# Fitting a minibinder to a zebra mussel lectin domain

How does a small protein grip a surface where oily aromatic rings lie among charged side chains and exposed backbone? Covering the rings is favorable, but any polar group buried along the way needs a partner to replace the water it loses. That is the problem posed by this site on a C-type lectin domain-containing protein from Dreissena polymorpha.

Target sequence: MLKMDNPKLTLFLFVCFQAETMASPPALTFCMDNWVAFKGSCYYFHHSAQSFTEAQHACLQMNSNLVQIDSEAEDKFIKDFLSYQTPNFWWVGLSDDDIEGIWSWVGSKDTPTFTDWFPGEPNNANNEDCAILDINHQFKWTDIACSKLLYSICEIQSESSAPEVIG

Starting minibinder, 64 residues: MIGETEEERYRRFFEVRLPTLVLDLRLYAKYVIEENGGGPISEEDFQQLKSLAQRIVTAMEEYQ

Co-folded model of the target and the binder:
Amino acid sequence: MLKMDNPKLTLFLFVCFQAETMASPPALTFCMDNWVAFKGSCYYFHHSAQSFTEAQHACLQMNSNLVQIDSEAEDKFIKDFLSYQTPNFWWVGLSDDDIEGIWSWVGSKDTPTFTDWFPGEPNNANNEDCAILDINHQFKWTDIACSKLLYSICEIQSESSAPEVIG
Amino acid sequence: MIGETEEERYRRFFEVRLPTLVLDLRLYAKYVIEENGGGPISEEDFQQLKSLAQRIVTAMEEYQ
């Protein structure tokens, strides 16, 4: 530990430490109260039973979208978090409503690059279908009628230029 | 509007906000351990853990 006998030296060391921290990213994910931070995104676990459309609208009111899951790491983190929540099914932002038979993320309109469907899913029964994290299948993805009233997960992604790693 | 009652403030903090922050930190640590496979932690992951820990400290300071 450095001796701090000189206030100018103390200020200098403090400034140098802060500068180094700012130059190395933290892409600090600054999340509002009750939002959960993971790798540049903030997640809100909404404990209100709503249809898919109502849930997406609620997320939009919070400047977010229903969650888009793009990686195994993200999927595992969310599943782990859900295992500590009230047992329920959870909407994710994936549906085939925009283009029949083609699943896309409601916020980005992209087709998924990563999936975690339960084997045999989606079964695509010609109804308007939306994806859930299914508690009966360890939160693997299944499809269900978009009109069901379920909990949901909202996501805000960090700025595209990912601020320096968030503190 | 009148602020929340002391009981509501207590419940919101100790039953919702603090447990959420603690779980976030705990699960991020789990993620780091699993991804590194026993290797050295990246600077980005280390700073994120520090940031999550600071959110807890800040939340406790604000509660007082």
């Amino acid at each position: 530990m450095l001796k701090m006998d000189n206030p100018k030296l103390t200020l200098f060391l403090f400034v140098c430490f802060q500068a180094e921290t700012m130059a190395s990213p933290p892409a600090l994910t600054f999340c509002m109260d009750n939002w959960v931070a993971f790798k540049g995104s903030c997640y809100y676990f909404h404990h209100s039973a709503q249809s898919f459309t109502e849930a997406q609208h609620a997320c939009l009111q919070m400047n977010s979208n229903l969650v888009q899951i793009d990686s195994e790491a993200e999927d595992k983190f969310i599943k782990d978090f859900l295992s500590y929540q009230t047992p329920n099914f959870w909407w994710v932002g994936l549906s085939d409503d925009d283009i029949e038979g083609i699943w896309s993320w409601v916020g980005s309109k992209d087709t998924p690059t990563f999936t975690d469907w339960f084997p045999g899913e989606p079964n695509n029964a010609n109804n308007e279908d939306c994806a859930i994290l299914d508690i009966n299948h360890q939160f693997k993805w299944t499809d269900i009628a978009c009109s069901k009233l379920l909990y949901s997960i909202c996501e805000i992604q960090s700025e595209s230029s990912a601020p320096e790693v968030i503190g | 509007m009148i602020g929340e009652t002391e009981e509501e403030r207590y419940r919101r903090f100790f039953e919702v906000r603090l447990p959420t922050l603690v779980l976030d930190l705990r699960l991020y640590a789990k993620y780091v351990i699993e991804e590194n496979g026993g290797g050295p932690i990246s600077e980005e992951d280390f700073q994120q853990l520090k940031s999550l820990a600071q959110r807890i400290v800040t939340a406790m300071e604000e509660y007082q």

All structures and binding effects here are computed, and none has been measured. Each mutant changes one binder residue in the running best, initially the starting design.

## Helix 1 and the aromatic patch

Problem: Y28D replaces a tyrosine resting against the target's Phe38 and Lys39. Does the binder attach better?

Solution: No, it is predicted to attach less well, with no reliable pose. Aspartate could attract the lysine, but probably cannot replace the ring's broad packing surface.

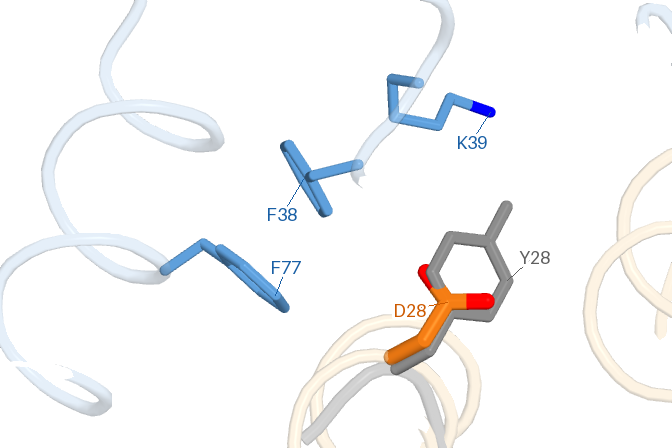
Y28D overlaid on the earlier pose, with the old side chain gray, the new one orange, and target Phe38, Lys39 and Phe77 blue. Throughout, dashed lines are the polar contacts of just the one model drawn; the discussion ignores those that don't recur across predictions.

Problem: Y31V removes the other tyrosine lying against target Phe38 and Lys39. Does the target get a stronger partner?

Solution: No, a weaker one is predicted, and its placement is uncertain. Valine likely lacks the reach, and its branched shape suits helices poorly.

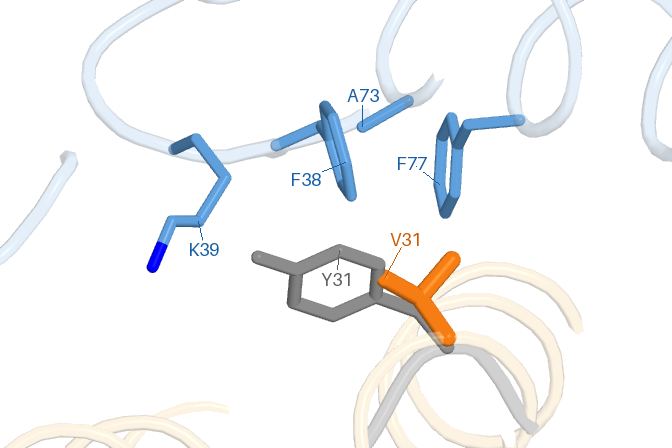
Y31V overlaid on the earlier pose, with target Phe38, Lys39 and Ala73.

Problem: Binder Leu27 nestles against target Phe77, Asp80 and Phe81. What is the likely effect of L27Q?

Solution: A predicted loss in binding. The new contacts are unresolved, but a polar amide between two phenyl rings would plausibly lack hydrogen-bond partners.

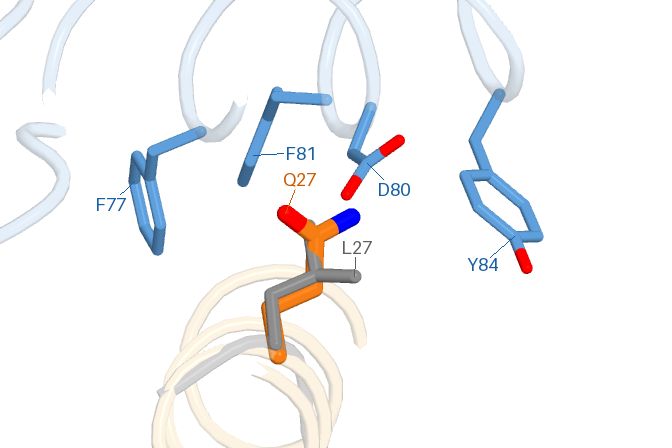
L27Q overlaid on the earlier pose, with target Phe77, Asp80 and Phe81.

Problem: Binder Asp24 touches target Val36 and hydrogen-bonds to the backbone of Ala37. Does the D24W mutant gain or lose affinity?

Solution: It loses predicted affinity and has no clear pose. Tryptophan may be too bulky, and it lacks aspartate's hydrogen-bond-accepting oxygens.

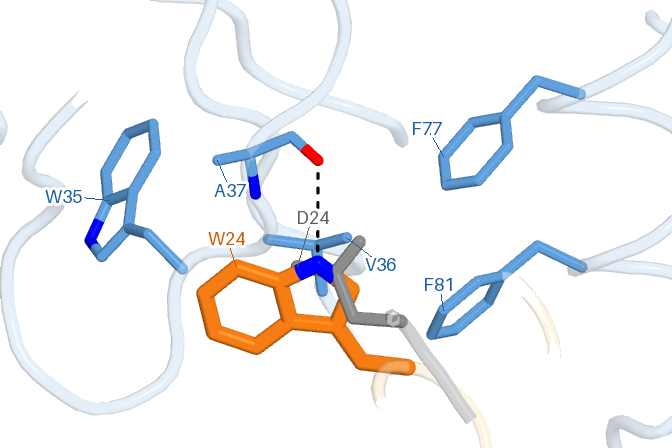
D24W with target Trp35, Val36 and Ala37.

## Helix 2 and the target's N-terminal region

Problem: Binder Gln48 only grazes target Ala27, Leu28, Thr29 and Ala37. What does Q48N do to affinity?

Solution: It reduces the computed affinity and leaves the pose in doubt. Asparagine offers the same amide on an arm one carbon shorter, so reach may matter.

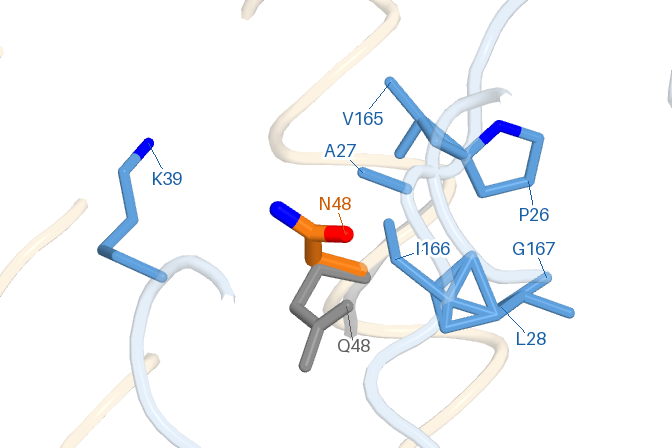
Q48N overlaid on the earlier pose, with target Pro26, Ala27 and Leu28.

Problem: E43D shortens a glutamate that just brushes target Ser24. Keep or toss?

Solution: Toss, since modelled binding worsens and no dependable pose emerges. The charge is unchanged, and so faint a contact does not explain the loss.

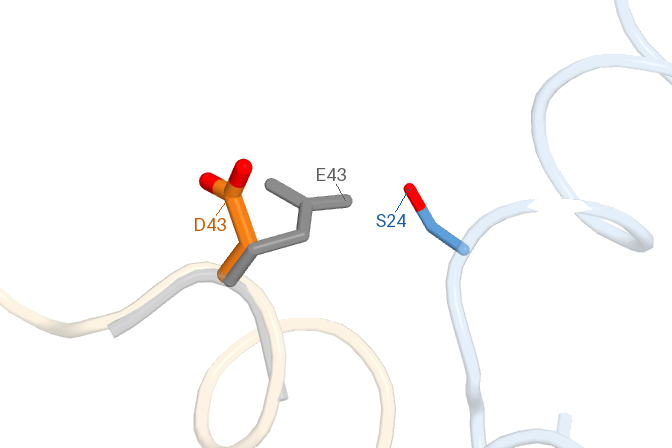
E43D overlaid on the earlier pose, with target Ser24.

## Along the face of helix 1

Problem: D24L puts leucine where aspartate meets target Val36 and the Ala37 backbone. Does the binder hold on better?

Solution: No, its predicted hold is weaker and its position unclear. Leucine might pack against valine, but its side chain cannot hydrogen-bond, which probably costs more.

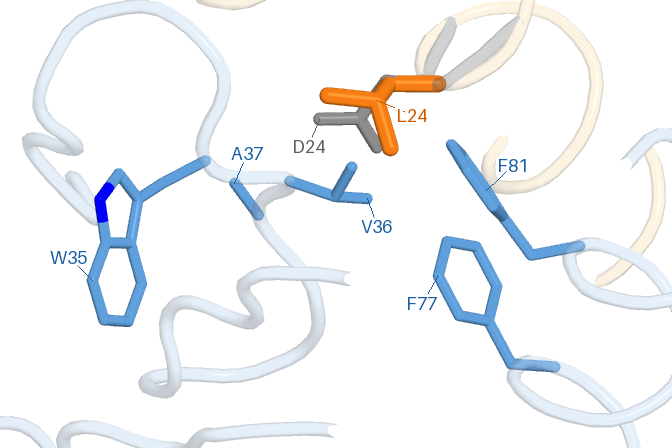
D24L overlaid on the earlier pose, with target Val36 and Ala37.

Problem: Y28H swaps the tyrosine on target Phe38 and Lys39 for a smaller ring. Is this a stronger partner than the running best?

Solution: No, it is computed to be weaker, without a trustworthy pose. Histidine is aromatic, but perhaps too small and polar to cover the same surface.

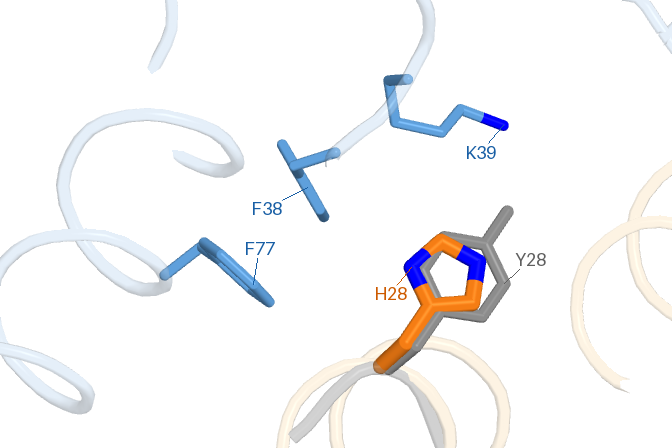
Y28H overlaid on the earlier pose, with target Phe38 and Lys39.

Problem: Y28I trades that same ring, against target Phe38 and Lys39, for a branched hydrocarbon. What effect should we expect?

Solution: Binding is expected to fall, and the geometry is uncertain. Together with aspartate and histidine, isoleucine suggests that this position needs a large, flat side chain.

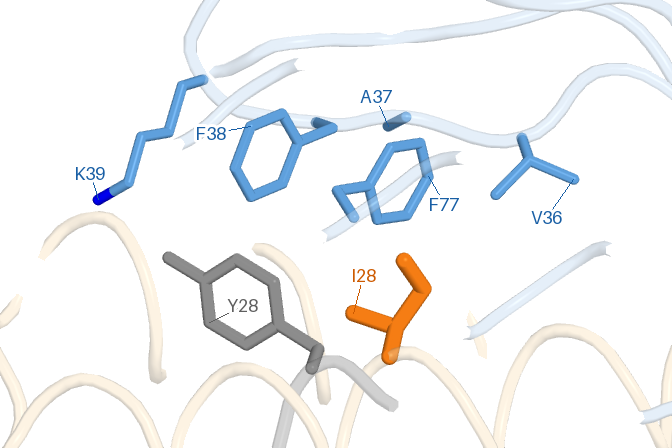
Y28I with target Phe38, Lys39 and Phe77.

Problem: Binder Leu23 leans on target Phe81 and Tyr84. Does the L23K mutant gain or lose affinity?

Solution: It loses modelled affinity, with no settled placement. Lysine probably pays a penalty for bringing its charge out of water onto this aromatic surface.

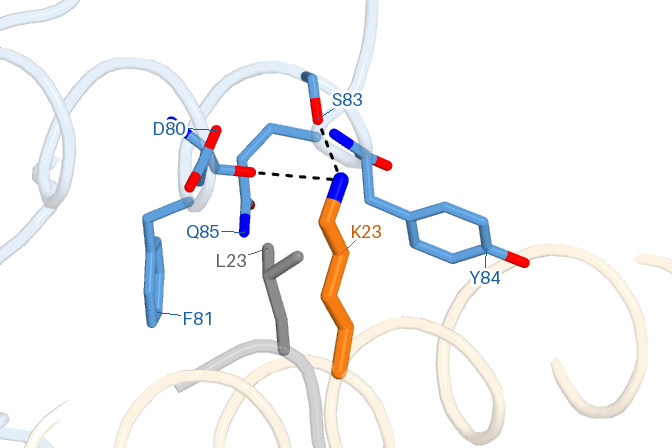
L23K with target Asp80, Phe81 and Tyr84.

## Charged and nonpolar sites on both helices

Problem: Binder Asp45 forms a salt bridge with target Lys39. What does D45W do to affinity?

Solution: It lowers predicted affinity. No firm contacts can be assigned, but neutral tryptophan cannot maintain the ion pair, a likely cause.

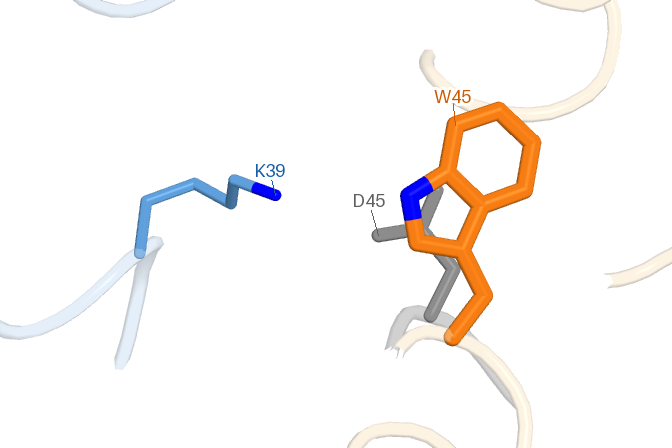
D45W overlaid on the earlier pose, with target Lys39.

Problem: L27D puts an acid where leucine contacts target Phe77, Asp80 and Phe81. Keep or toss?

Solution: Toss, as computed binding worsens and the pose becomes unreliable. The charge likely suits neither the rings nor the negative Asp80.

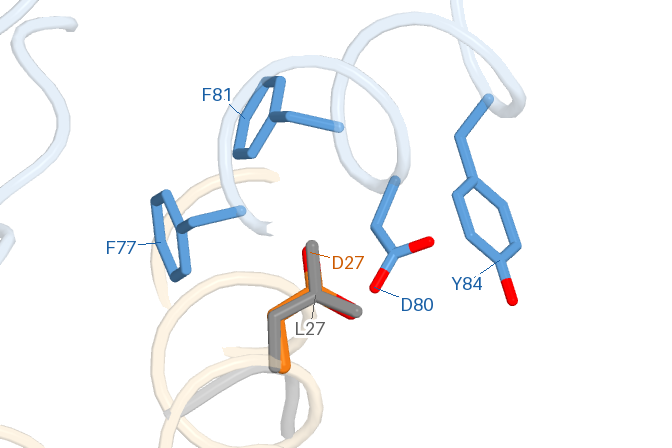
L27D overlaid on the earlier pose, with target Phe77, Asp80 and Phe81.

Problem: E44K reverses the charge of a glutamate with no consistent target contact. Does the binder attach better?

Solution: No, poorer attachment is predicted, with no convincing arrangement. Direct contacts do not explain this, though longer-range electrostatics might.

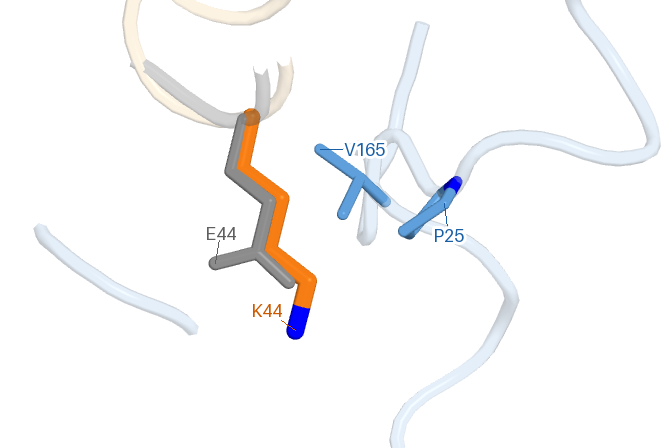
E44K overlaid on the earlier pose, with target Pro25 and Val165.

Problem: Binder Arg55 hydrogen-bonds to the backbone of target Trp35. Does R55K make a stronger partner?

Solution: No, the prediction is a weaker one, of uncertain orientation. The shorter lysine may miss that bond while still carrying a charge that is costly to bury.

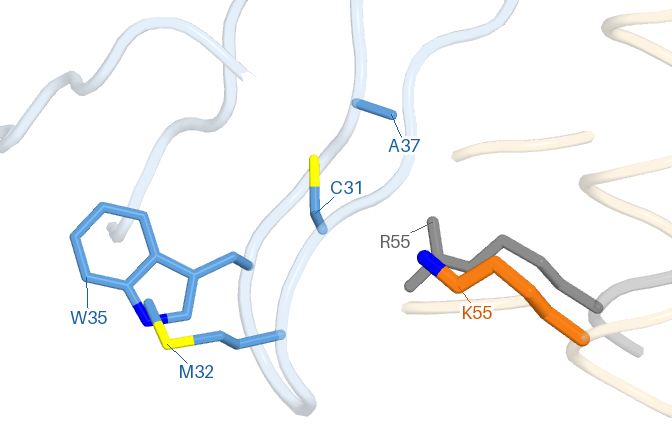
R55K with target Cys31, Met32 and Trp35.

Problem: L27Y enlarges the leucine seated against target Phe77, Asp80 and Phe81. What is the likely effect?

Solution: A loss in modelled binding, with an ill-defined pose. Tyrosine may crowd a space that fits leucine. The starting design remains the running best.

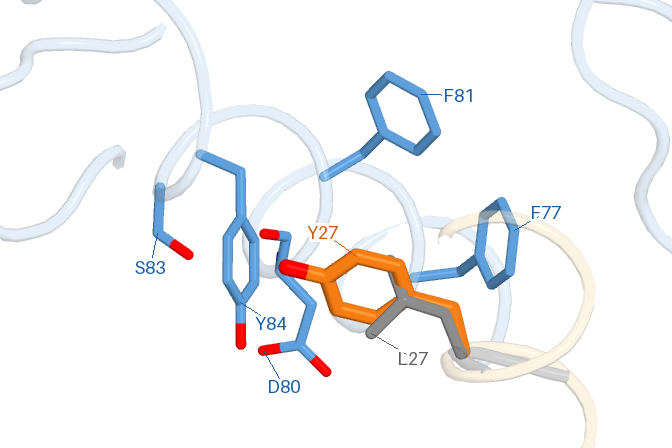
L27Y overlaid on the earlier pose, with target Phe77, Asp80 and Phe81.

Problem: R55M replaces the arginine bonded to the target's Trp35 backbone with uncharged methionine. Is affinity gained or lost?

Solution: Predicted affinity is gained, and this mutant becomes the running best. The binder shifts, Met55 settles against target Phe30, and binder Tyr31 gains a hydrogen bond to target Lys39. Nonpolar packing and the altered seating together probably outweigh the lost bond.

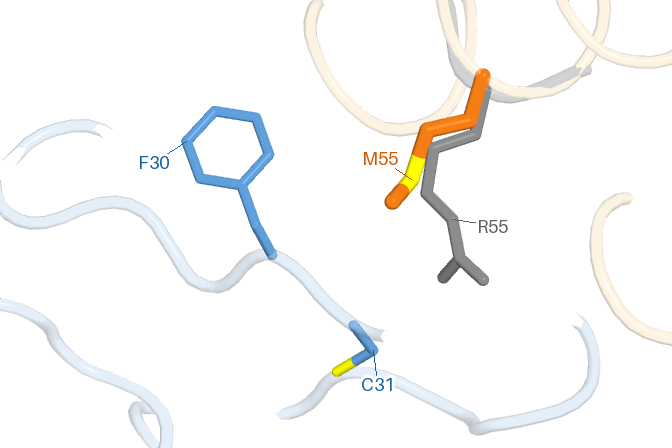
R55M with target Phe30 and Cys31, the old binder overlaid on the new pose.

## The target's loop and adjoining strand

Problem: With R55M carried forward, binder Ser51 makes only glancing contact with target Phe30. What does S51Y do to affinity?

Solution: It raises predicted affinity greatly and joins the running best. Tyr51 now lies against Phe30, while binder Met55 loses that contact. The large ring likely covers the phenylalanine better than serine and methionine do.

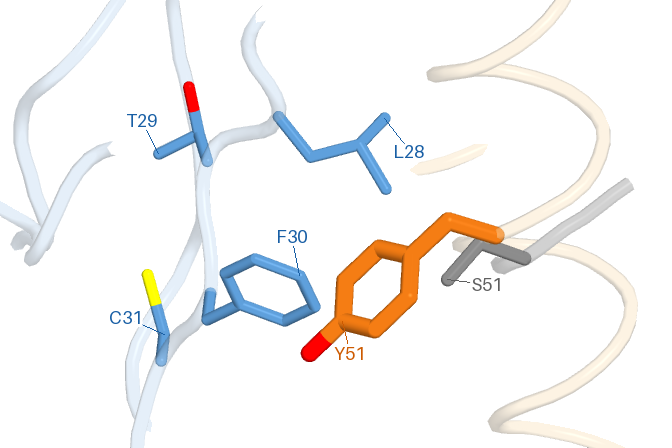
S51Y with target Leu28, Thr29 and Phe30.

Problem: On top of R55M and S51Y, D24N neutralizes the aspartate that touches target Val36 and bonds to the Ala37 backbone. Keep or toss?

Solution: Keep, because predicted binding improves. Asn24 retains both contacts, although binder Gln47 no longer rests on target Pro26. Unlike tryptophan or leucine, asparagine preserves both size and hydrogen bonding, and it is probably cheaper to bury than aspartate.

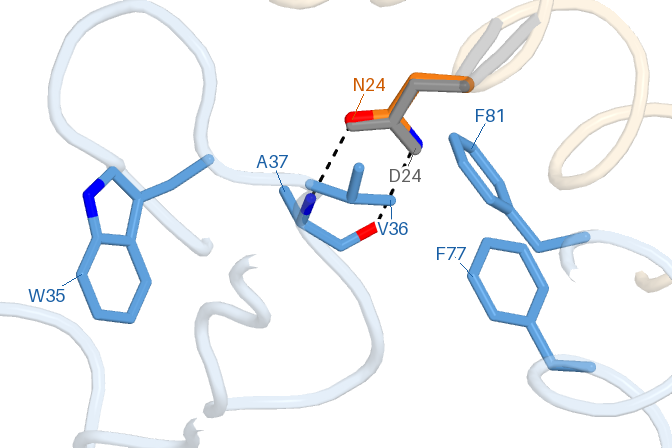
D24N with target Trp35, Val36 and Ala37.

## The whole interface

The best design overall combines D24N, S51Y and R55M. It is predicted to bind far better than the start, with a confidently modelled interface.

Final sequence: MIGETEEERYRRFFEVRLPTLVLNLRLYAKYVIEENGGGPISEEDFQQLKYLAQMIVTAMEEYQ

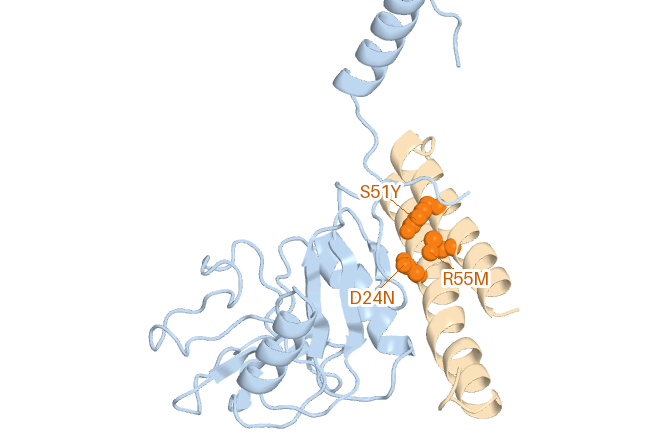
The final complex, with the target pale blue, the binder pale orange, and the side chains changed by D24N, S51Y and R55M as orange spheres.

The predictions favor a binder that covers this target's aromatic rings with well-fitted side chains. On helix 1, that means Leu23 against target Phe81 and Tyr84, Leu27 against target Phe77 and Phe81, and Tyr28 and Tyr31 over target Phe38 and Lys39. On helix 2, it means a large ring, Tyr51, against target Phe30 and Ile166. Methionine is favored over arginine or lysine at binder position 55, though that comparison predates Tyr51.

Exposed backbone appears to suit neutral amides, with binder Asn24 bonding to target Ala37 and binder Gln48 to target Thr29. Charges find opposite partners: binder Arg17, Lys30 and Asp45 pair with target Asp33, Asp80 and Lys39, respectively.

In the binder, the predictions argue against shrinking Tyr28 or Tyr31, adding charge at 23, adding polarity or bulk at 27, and placing hydrophobic side chains at 24 or 45. They also favor care at the rim, where shortening Glu43 or Gln48, or reversing the charge of Glu44, weakens modelled binding despite little initial contact.